A tryptophan on a loop, flanked by nearby glutamates, is the most distinctive residue of this site on the SUKH-4 immunity protein of a Stenotrophomonas toxin-antitoxin system. The site also includes a glycine-rich turn and helices bearing nonpolar and charged side chains.

Target sequence: MTETAFSRVYGSGSLEVSAQVLRDFGLEPSTSELMLRLGLPSRLSGDVPIVQFEVPHVVEIDGTGLLAIAREPWGEDLLLCLSASGEVLAAGDGGRQIVNGRLSSFLGFLEAYEAFQAQAKVEDSGPVVYSQAEMQARLEAFKRGEIPKRSAKPRFDRSEAIKAMVSEWRSLDAAALTEGSWWSIVLEQIQDGLI

The starting design is a helical minibinder of 80 residues: SEEEIFKKARKIISKLDSKIFRKYVRGEIDERARRYRKALRVLKYLLIRSAKDPEERELLFRLMEDEEFQRFVREVEEED

Backbone model:
């Protein structure tokens, strides 16, 4: 059963969550109820999804038990976890940081992103052929950390759609967008057209 | 080989992800962290496009063989 608020995030189905696992972990009751009612999203859209949800399992990071619920497709060492109090954390070797104050905010961010993605899907126009000068200029830009435009044809105002998504994110959890936050890094990738 | 270059690029991405995360958790949001973040963006872009676009795949290979970039990668690996 998919709530109307998260219909896109659960559009490809859900992963069932064990009540015993949540109980043994001691997860905050309202978060536990949400997970049992909805499960976790089974698959997000895109060739490389923003996160890959997994069947929840307890991990110990720096002596603290956390409930791992997802991982980044790129950073195999980085997990998305819940604290017992229901905070969503990014966790890895260097420690942990808050992603969202609660799971419903995290799902809301993902829902807004999925809505953006539904509008922003751009089919490849086929291989792009660059001159040698263009190849060299692109290489120099990459060395500077810049991503030069491809000749893809935009079908809508991407900048305005991103602004709308970010506005919704701010209404859900403004603290999640501070410099250095997990979502600030994700937002940069979205702005660059990576995801 | 192409396979080895892709593996190396993914390893660098994983290392950059981990070091950027550690820096941000520690509040070390400085020029080095921004350099790592920029490099992470470029490598992710090129890996995604390499599966679909031979010219972007060639650019990934050229970047991975570039001496300036290789020095940067060594700096990343040698940082605590």
């Amino acid at each position: 059963m998919t709530e109307t608020a998260f219909s896109r995030v659960y559009g490809s189905g859900s992963l069932e969550v064990s009540a015993q696992v949540l109980r043994d972990f001691g997860l905050e009751p309202s978060t536990s109820e949400l997970m049992l009612r909805l499960g976790l999203p089974s698959r997000l859209s895109g060739d490389v999804p923003i996160v890959q949800f997994e069947v929840p399992h307890v991990v110990e990071i720096d002596g603290t038990g956390l409930l791992a619920i997802a991982r980044e497709p790129w950073g195999e060492d980085l997990l998305l976890c819940l604290s017992a109090s229901g905070e969503v954390l990014a966790a890895g070797d260097g420690g942990r940081q808050i992603v969202n104050g609660r799971l419903s905010s995290f799902l809301g961010f993902l829902e807004a992103y999925e809505a953006f993605q539904a509008q922003a899907k751009v089919e490849d126009s086929g291989p792009v052929v660059y001159s040698q000068a263009e190849m060299q200029a692109r290489l120099e830009a990459f060395k500077r950390g810049e991503i030069p435009k491809r000749s893809a044809k935009p079908r809508f105002d991407r900048s305005e759609a991103i602004k709308a998504m970010v506005s919704e994110w701010r209404s859900l959890d403004a603290a999640a967008l501070t410099e250095g936050s997990w979502w600030s890094i994700v937002l940069e990738q979205i702005q660059d057209g990576l995801i | 080989s192409e396979e080895e270059i892709f593996k190396k690029a993914r390893k660098i991405i994983s290392k950059l992800d981990s070091k950027i995360f550690r820096k941000y958790v520690r509040g070390e949001i400085d020029e080095r962290a921004r350099r790592y973040r920029k490099a992470l963006r470029v490598l992710k872009y090129l890996l995604i496009r390499s599966a679909k676009d031979p010219e972007e795949r060639e650019l990934l290979f050229r970047l991975m063989e570039d001496e300036e970039f290789q020095r940067f990668v060594r700096e990343v690996e040698e940082e605590d």

Structures and outcomes alike are computed, so each verdict reflects a predicted interface rather than an experiment. All mutations are in the binder, and each mutant is built on, and compared with, the best design so far.

## Mutant 1

With Asp17→Arg and Leu47→Tyr, the modelled interface improves. Asp17, in the binder's first helix, sits near the like charge of target Glu72. Arginine makes a salt bridge there and lies against target Trp74, Gly75 and Leu78. Position 47, in the second helix, touches target Trp74 either way, so the charge reversal is the likelier cause, though it is not isolated. Both mutations are carried forward.

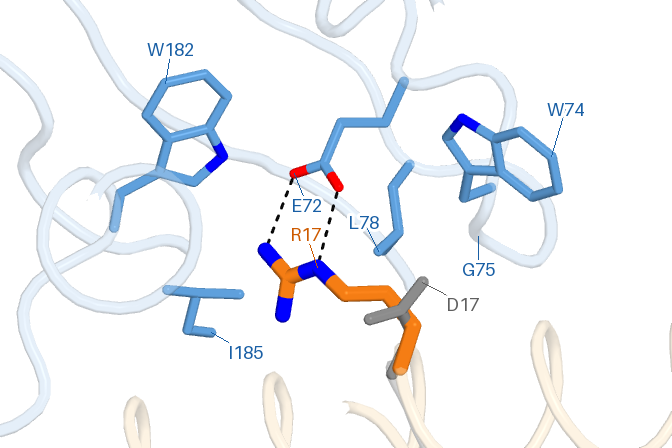
Asp17→Arg near target Glu72, Trp74 and Leu78, with the old side chain gray, the new orange and target residues blue. Here and below, any dashes link polar atoms that lie close in one sampled model; the discussion ignores those that don't recur across predictions.

## Mutant 2

Phe21→Met with Glu68→Asp gives a large predicted loss. The first-helix phenylalanine nestles among target Leu78, Ala90, Ala91, Gly92, Gly95 and Arg96, mostly small residues that plausibly suit a flat ring. Methionine shifts, losing target Ala91, Gly92 and Arg96. Asp68, in the fourth helix, retains the salt bridge to target Lys143, so suspicion falls on position 21.

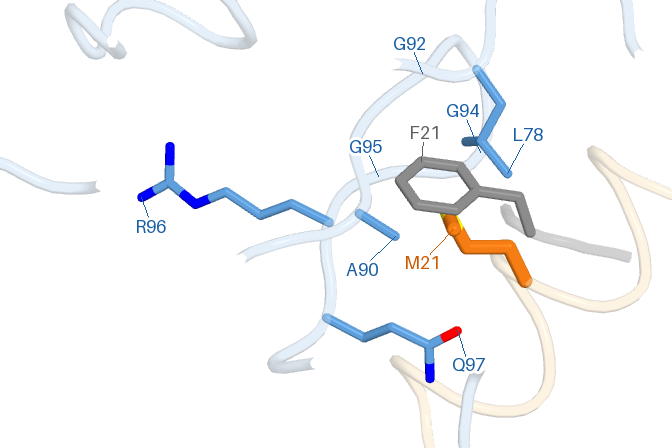
Phe21→Met with target Leu78, Ala90 and Gly95.

## Mutant 3

Phe21→Lys, Tyr24→Met and Ile29→Thr together score far below the best design so far. The binder cannot be placed reliably, leaving no new contacts to interpret. Putting a charge into the ring's largely nonpolar niche is one possible cause.

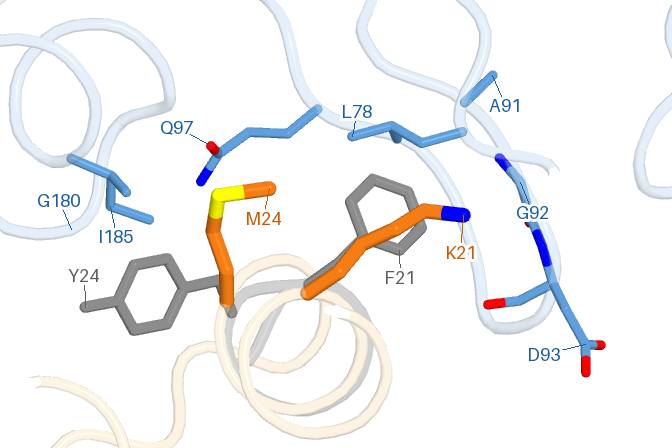
Phe21→Lys and Tyr24→Met with target Leu78, Ala91 and Gly180.

## Mutant 4

After Arg49→Asp and Arg62→Met, the modelled interface deteriorates sharply. Position 49, in the second helix, turns a like-charge encounter with target Arg150 into a salt bridge but forfeits one with target Asp124. Met62, in the third helix, keeps target Leu139 and loses Met135. Binder Arg41 also loses contacts, so the cost may spread beyond the mutated positions.

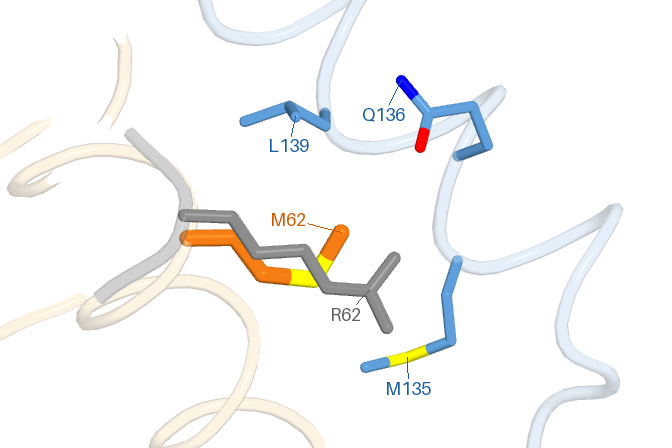
Arg62→Met beside target Met135, Gln136 and Leu139.

## Mutant 5

Leu46→Arg, Lys52→Gln and Arg62→Asp bring a large predicted loss. Position 46 trades nonpolar contact with target Phe142 for a like charge near target Arg138. Gln52 loses the salt bridge to target Asp47, and Asp62 lets go of target Met135 and Leu139. Any of these could contribute.

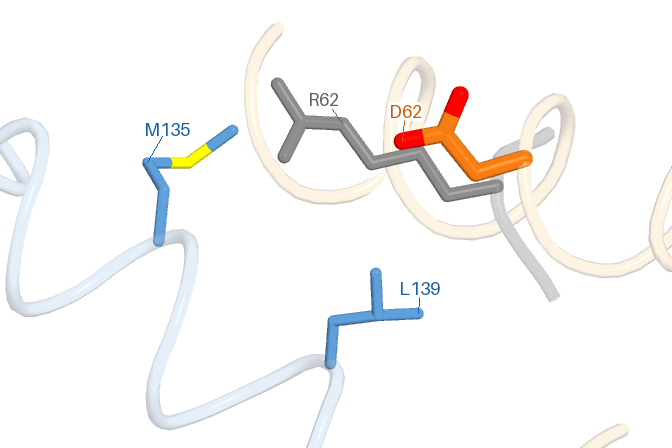
Arg62→Asp with target Met135 and Leu139.

## Mutant 6

Arg10→His, Tyr24→His and Asp66→Gln score about level with the best design so far and are not kept. His10 stays against target Trp74 but loses a hydrogen bond to the Pro73 backbone. His24 gains hydrogen bonds to target Gln97 and Gly180, while Gln66 replaces a salt bridge to target Lys143 with a hydrogen bond. These changes may cancel out.

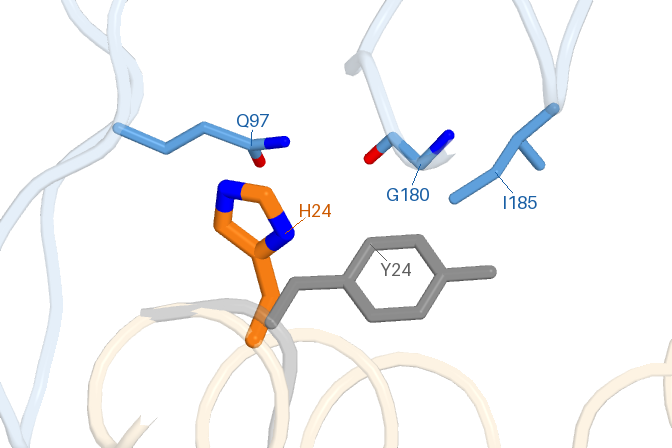
Tyr24→His near target Gln97, Gly180 and Ile185.

## Mutant 7

Phe21→Met paired with Glu58→Arg scores below the best design so far. Position 58 touches target Met135 with either charge, whereas Met21 loses target Gly95 and Arg96. Methionine has now accompanied a loss with different partners, suggesting that a flexible chain cannot replace the ring.

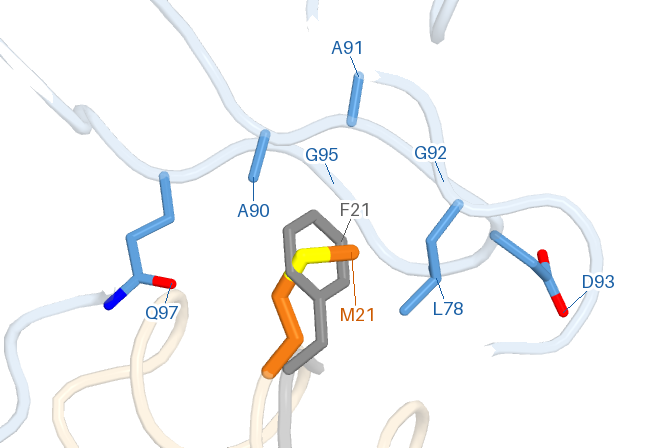
Phe21→Met among target Leu78, Ala90, Ala91 and Gly92.

## Mutant 8

Val25→Ala and Glu56→Asp yield a predicted gain, and both are kept. Ala25 still meets target Gly95 and Arg96. Its smaller size may let the first helix settle, as binder Arg22 gains contact with target Asp93 and Gly94. Asp56, in the third helix, keeps a salt bridge to target Arg150 but loses one to Arg138. Neither mutation can be credited alone.

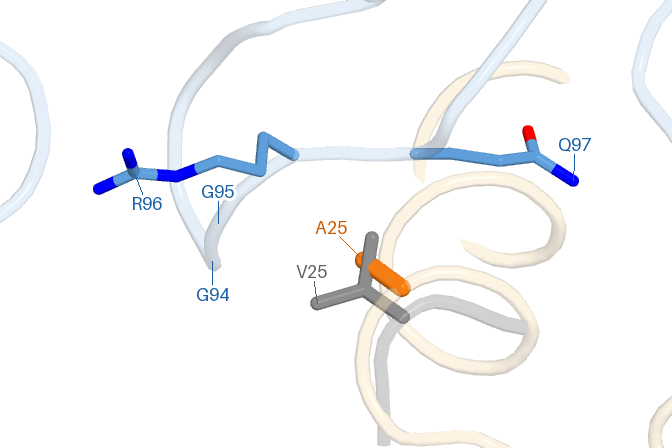
Val25→Ala beside target Gly95 and Arg96.

## Mutant 9

With Ser14→Arg, Ala25→Lys and Leu59→Val, the modelled interface deteriorates greatly. Arg14 finds a salt bridge with target Asp77, but Lys25 only grazes target Arg96, and the shorter Val59 no longer reaches target Arg138 or Leu139. Lost packing on two binder helices probably outweighs the new charge pair.

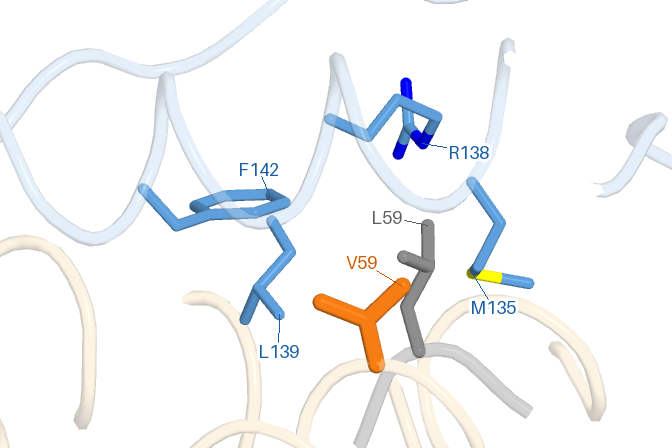
Leu59→Val with target Met135, Arg138, Leu139 and Phe142.

## Mutant 10

Arg26→Gln, Val42→Ile and Leu46→Gln produce a predicted loss. Position 26 is peripheral before and after. Val42 and Leu46, in the second helix, both rest on target Phe142, and neither replacement holds a steady contact. This aromatic patch seems to need nonpolar partners of suitable shape.

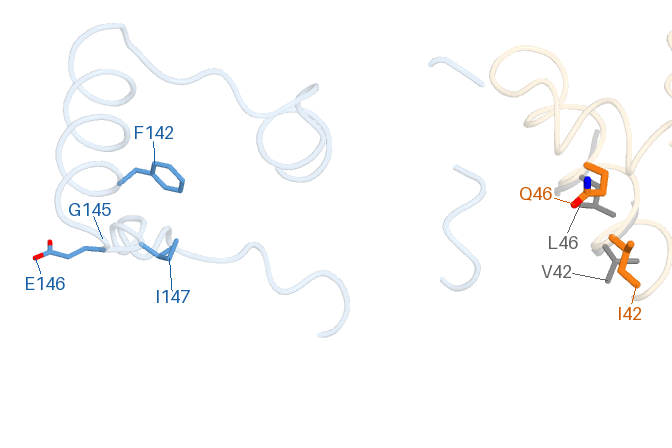
Val42→Ile and Leu46→Gln near target Phe142, Gly145 and Ile147.

## Mutant 11

Lys15→Glu, Arg34→Met and Glu68→Ala score below the best design so far. Position 15 remains marginal, but the uncharged Met34 and Ala68 give up salt bridges to target Glu179 and Lys143, respectively. Losing those pairs is the simplest explanation.

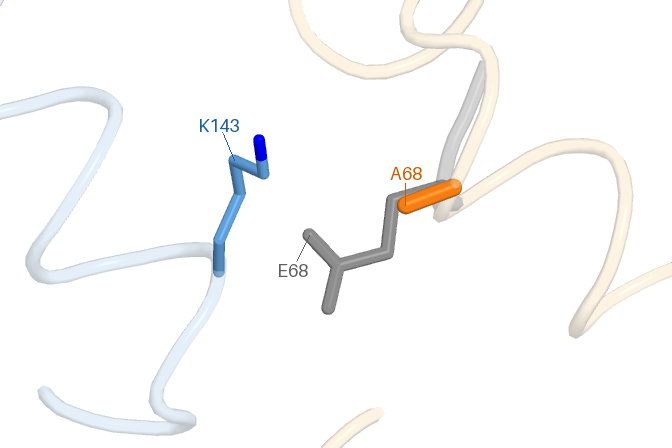
Glu68→Ala with target Lys143.

## Mutant 12

Ser14→Asp and Arg62→Met make no clear predicted difference and are set aside. Asp14 adds a hydrogen bond to the backbone of target Gly75. Met62 loses one to target Gln132 but still lies against Met135 and Leu139. This tolerance hints that Arg49→Asp is the costlier part of mutant 4, although the backgrounds differ.

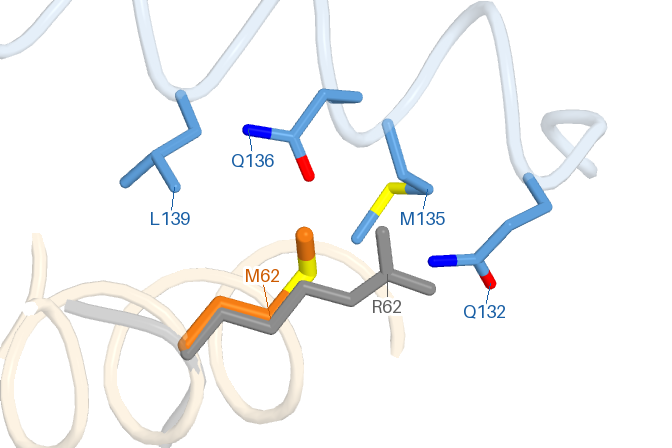
Arg62→Met near target Gln132, Met135 and Leu139.

## Mutant 13

Arg17→Asn with Leu59→Trp results in a large predicted loss. Asn17 reduces the salt bridge with target Glu72 to a hydrogen bond and loses target Leu78. The bulky Trp59 loses target Arg138, as valine does. Leucine may fit this spot best, though neither replacement is tested alone.

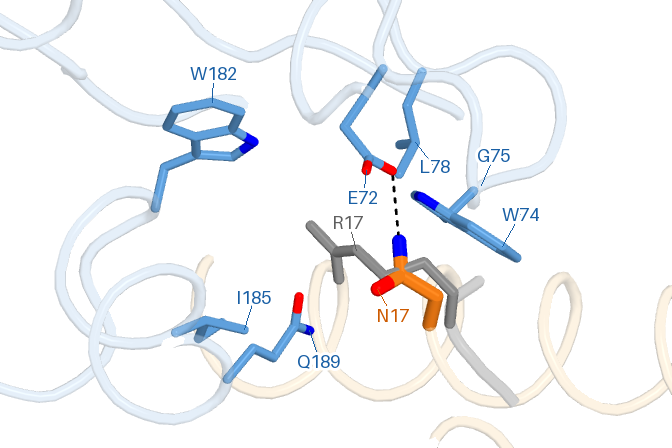
Arg17→Asn beside target Glu72, Trp74 and Leu78.

## Mutant 14

Arg49→Lys and Leu63→Lys leave the modelled interface about as good as before and are not retained. Lys49 escapes the like charge of target Arg150 and hydrogen-bonds to the backbone of target Gly193. Lys63 loses leucine's contact with target Leu139, perhaps offsetting any benefit.

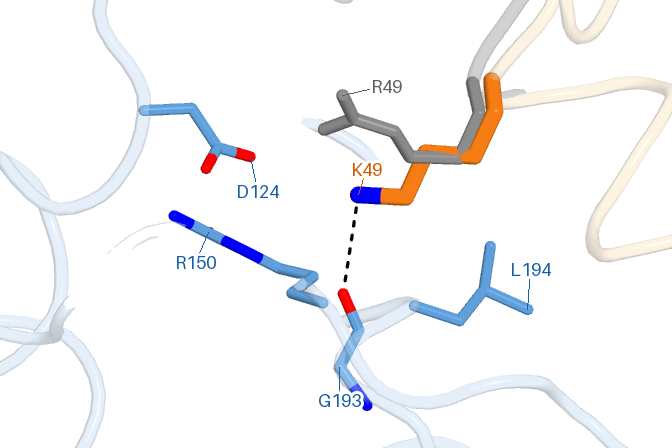
Arg49→Lys with target Asp124, Arg150 and Gly193.

## Mutant 15

Ser14→Asp, Arg22→Lys and Leu40→Tyr score above the best design so far, and all are kept. Asp14 again bonds to the backbone of target Gly75, Lys22 preserves the salt bridge to target Asp93, and Tyr40 only brushes the target. Binder Ile13 gains contact with target Trp74. The changes at positions 13 and 14 also appear in the neutral mutant 12, so the contacts do not clearly explain this gain.

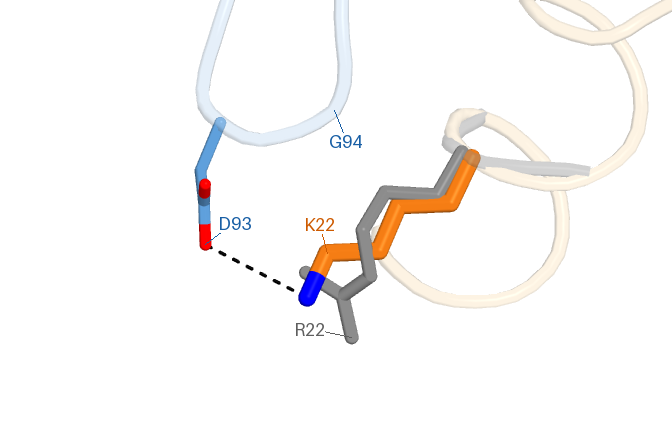
Arg22→Lys near target Asp93 and Gly94.

## What the target wants

The best design overall is mutant 15: SEEEIFKKARKIIDKLRSKIFKKYARGEIDERARRYRKAYRVLKYLYIRSAKDPEDRELLFRLMEDEEFQRFVREVEEED

It carries Ser14→Asp, Asp17→Arg, Arg22→Lys, Val25→Ala, Leu40→Tyr, Leu47→Tyr and Glu56→Asp. It scores far above the start, with a confidently predicted interface.

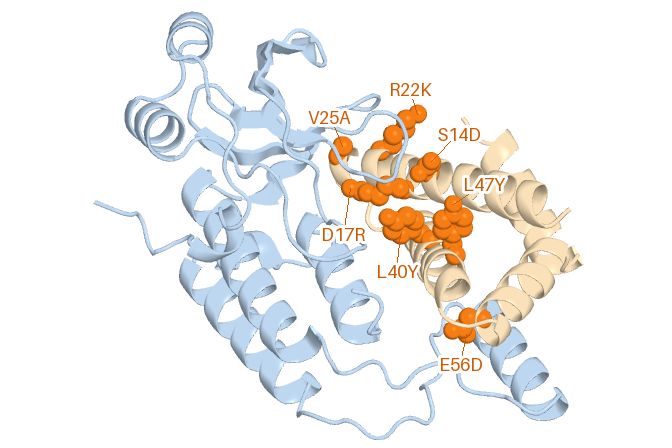
The final complex, with the target pale blue, the binder pale orange and side chains that differ from the start as orange spheres.

On the binder's first helix, the predictions favor a long cation at 17 beside target Glu72 and Trp74, phenylalanine at 21 over the glycine-rich turn, and a small residue at 25. On the second and third helices, they favor moderately sized nonpolar residues, Val42, Leu46 and Leu59, around target Phe142. The best design also retains salt bridges from binder Arg34, Arg37 and Arg41 to target carboxylates, and from binder acids at 56 and 68 to target Arg150 and Lys143.

The predictions argue against removing the ring at 21, placing acids at 17 or 49, making 46 polar, resizing 59, or stripping the charges from 34 and 68. Because every mutant combines mutations, each of these preferences remains an inference.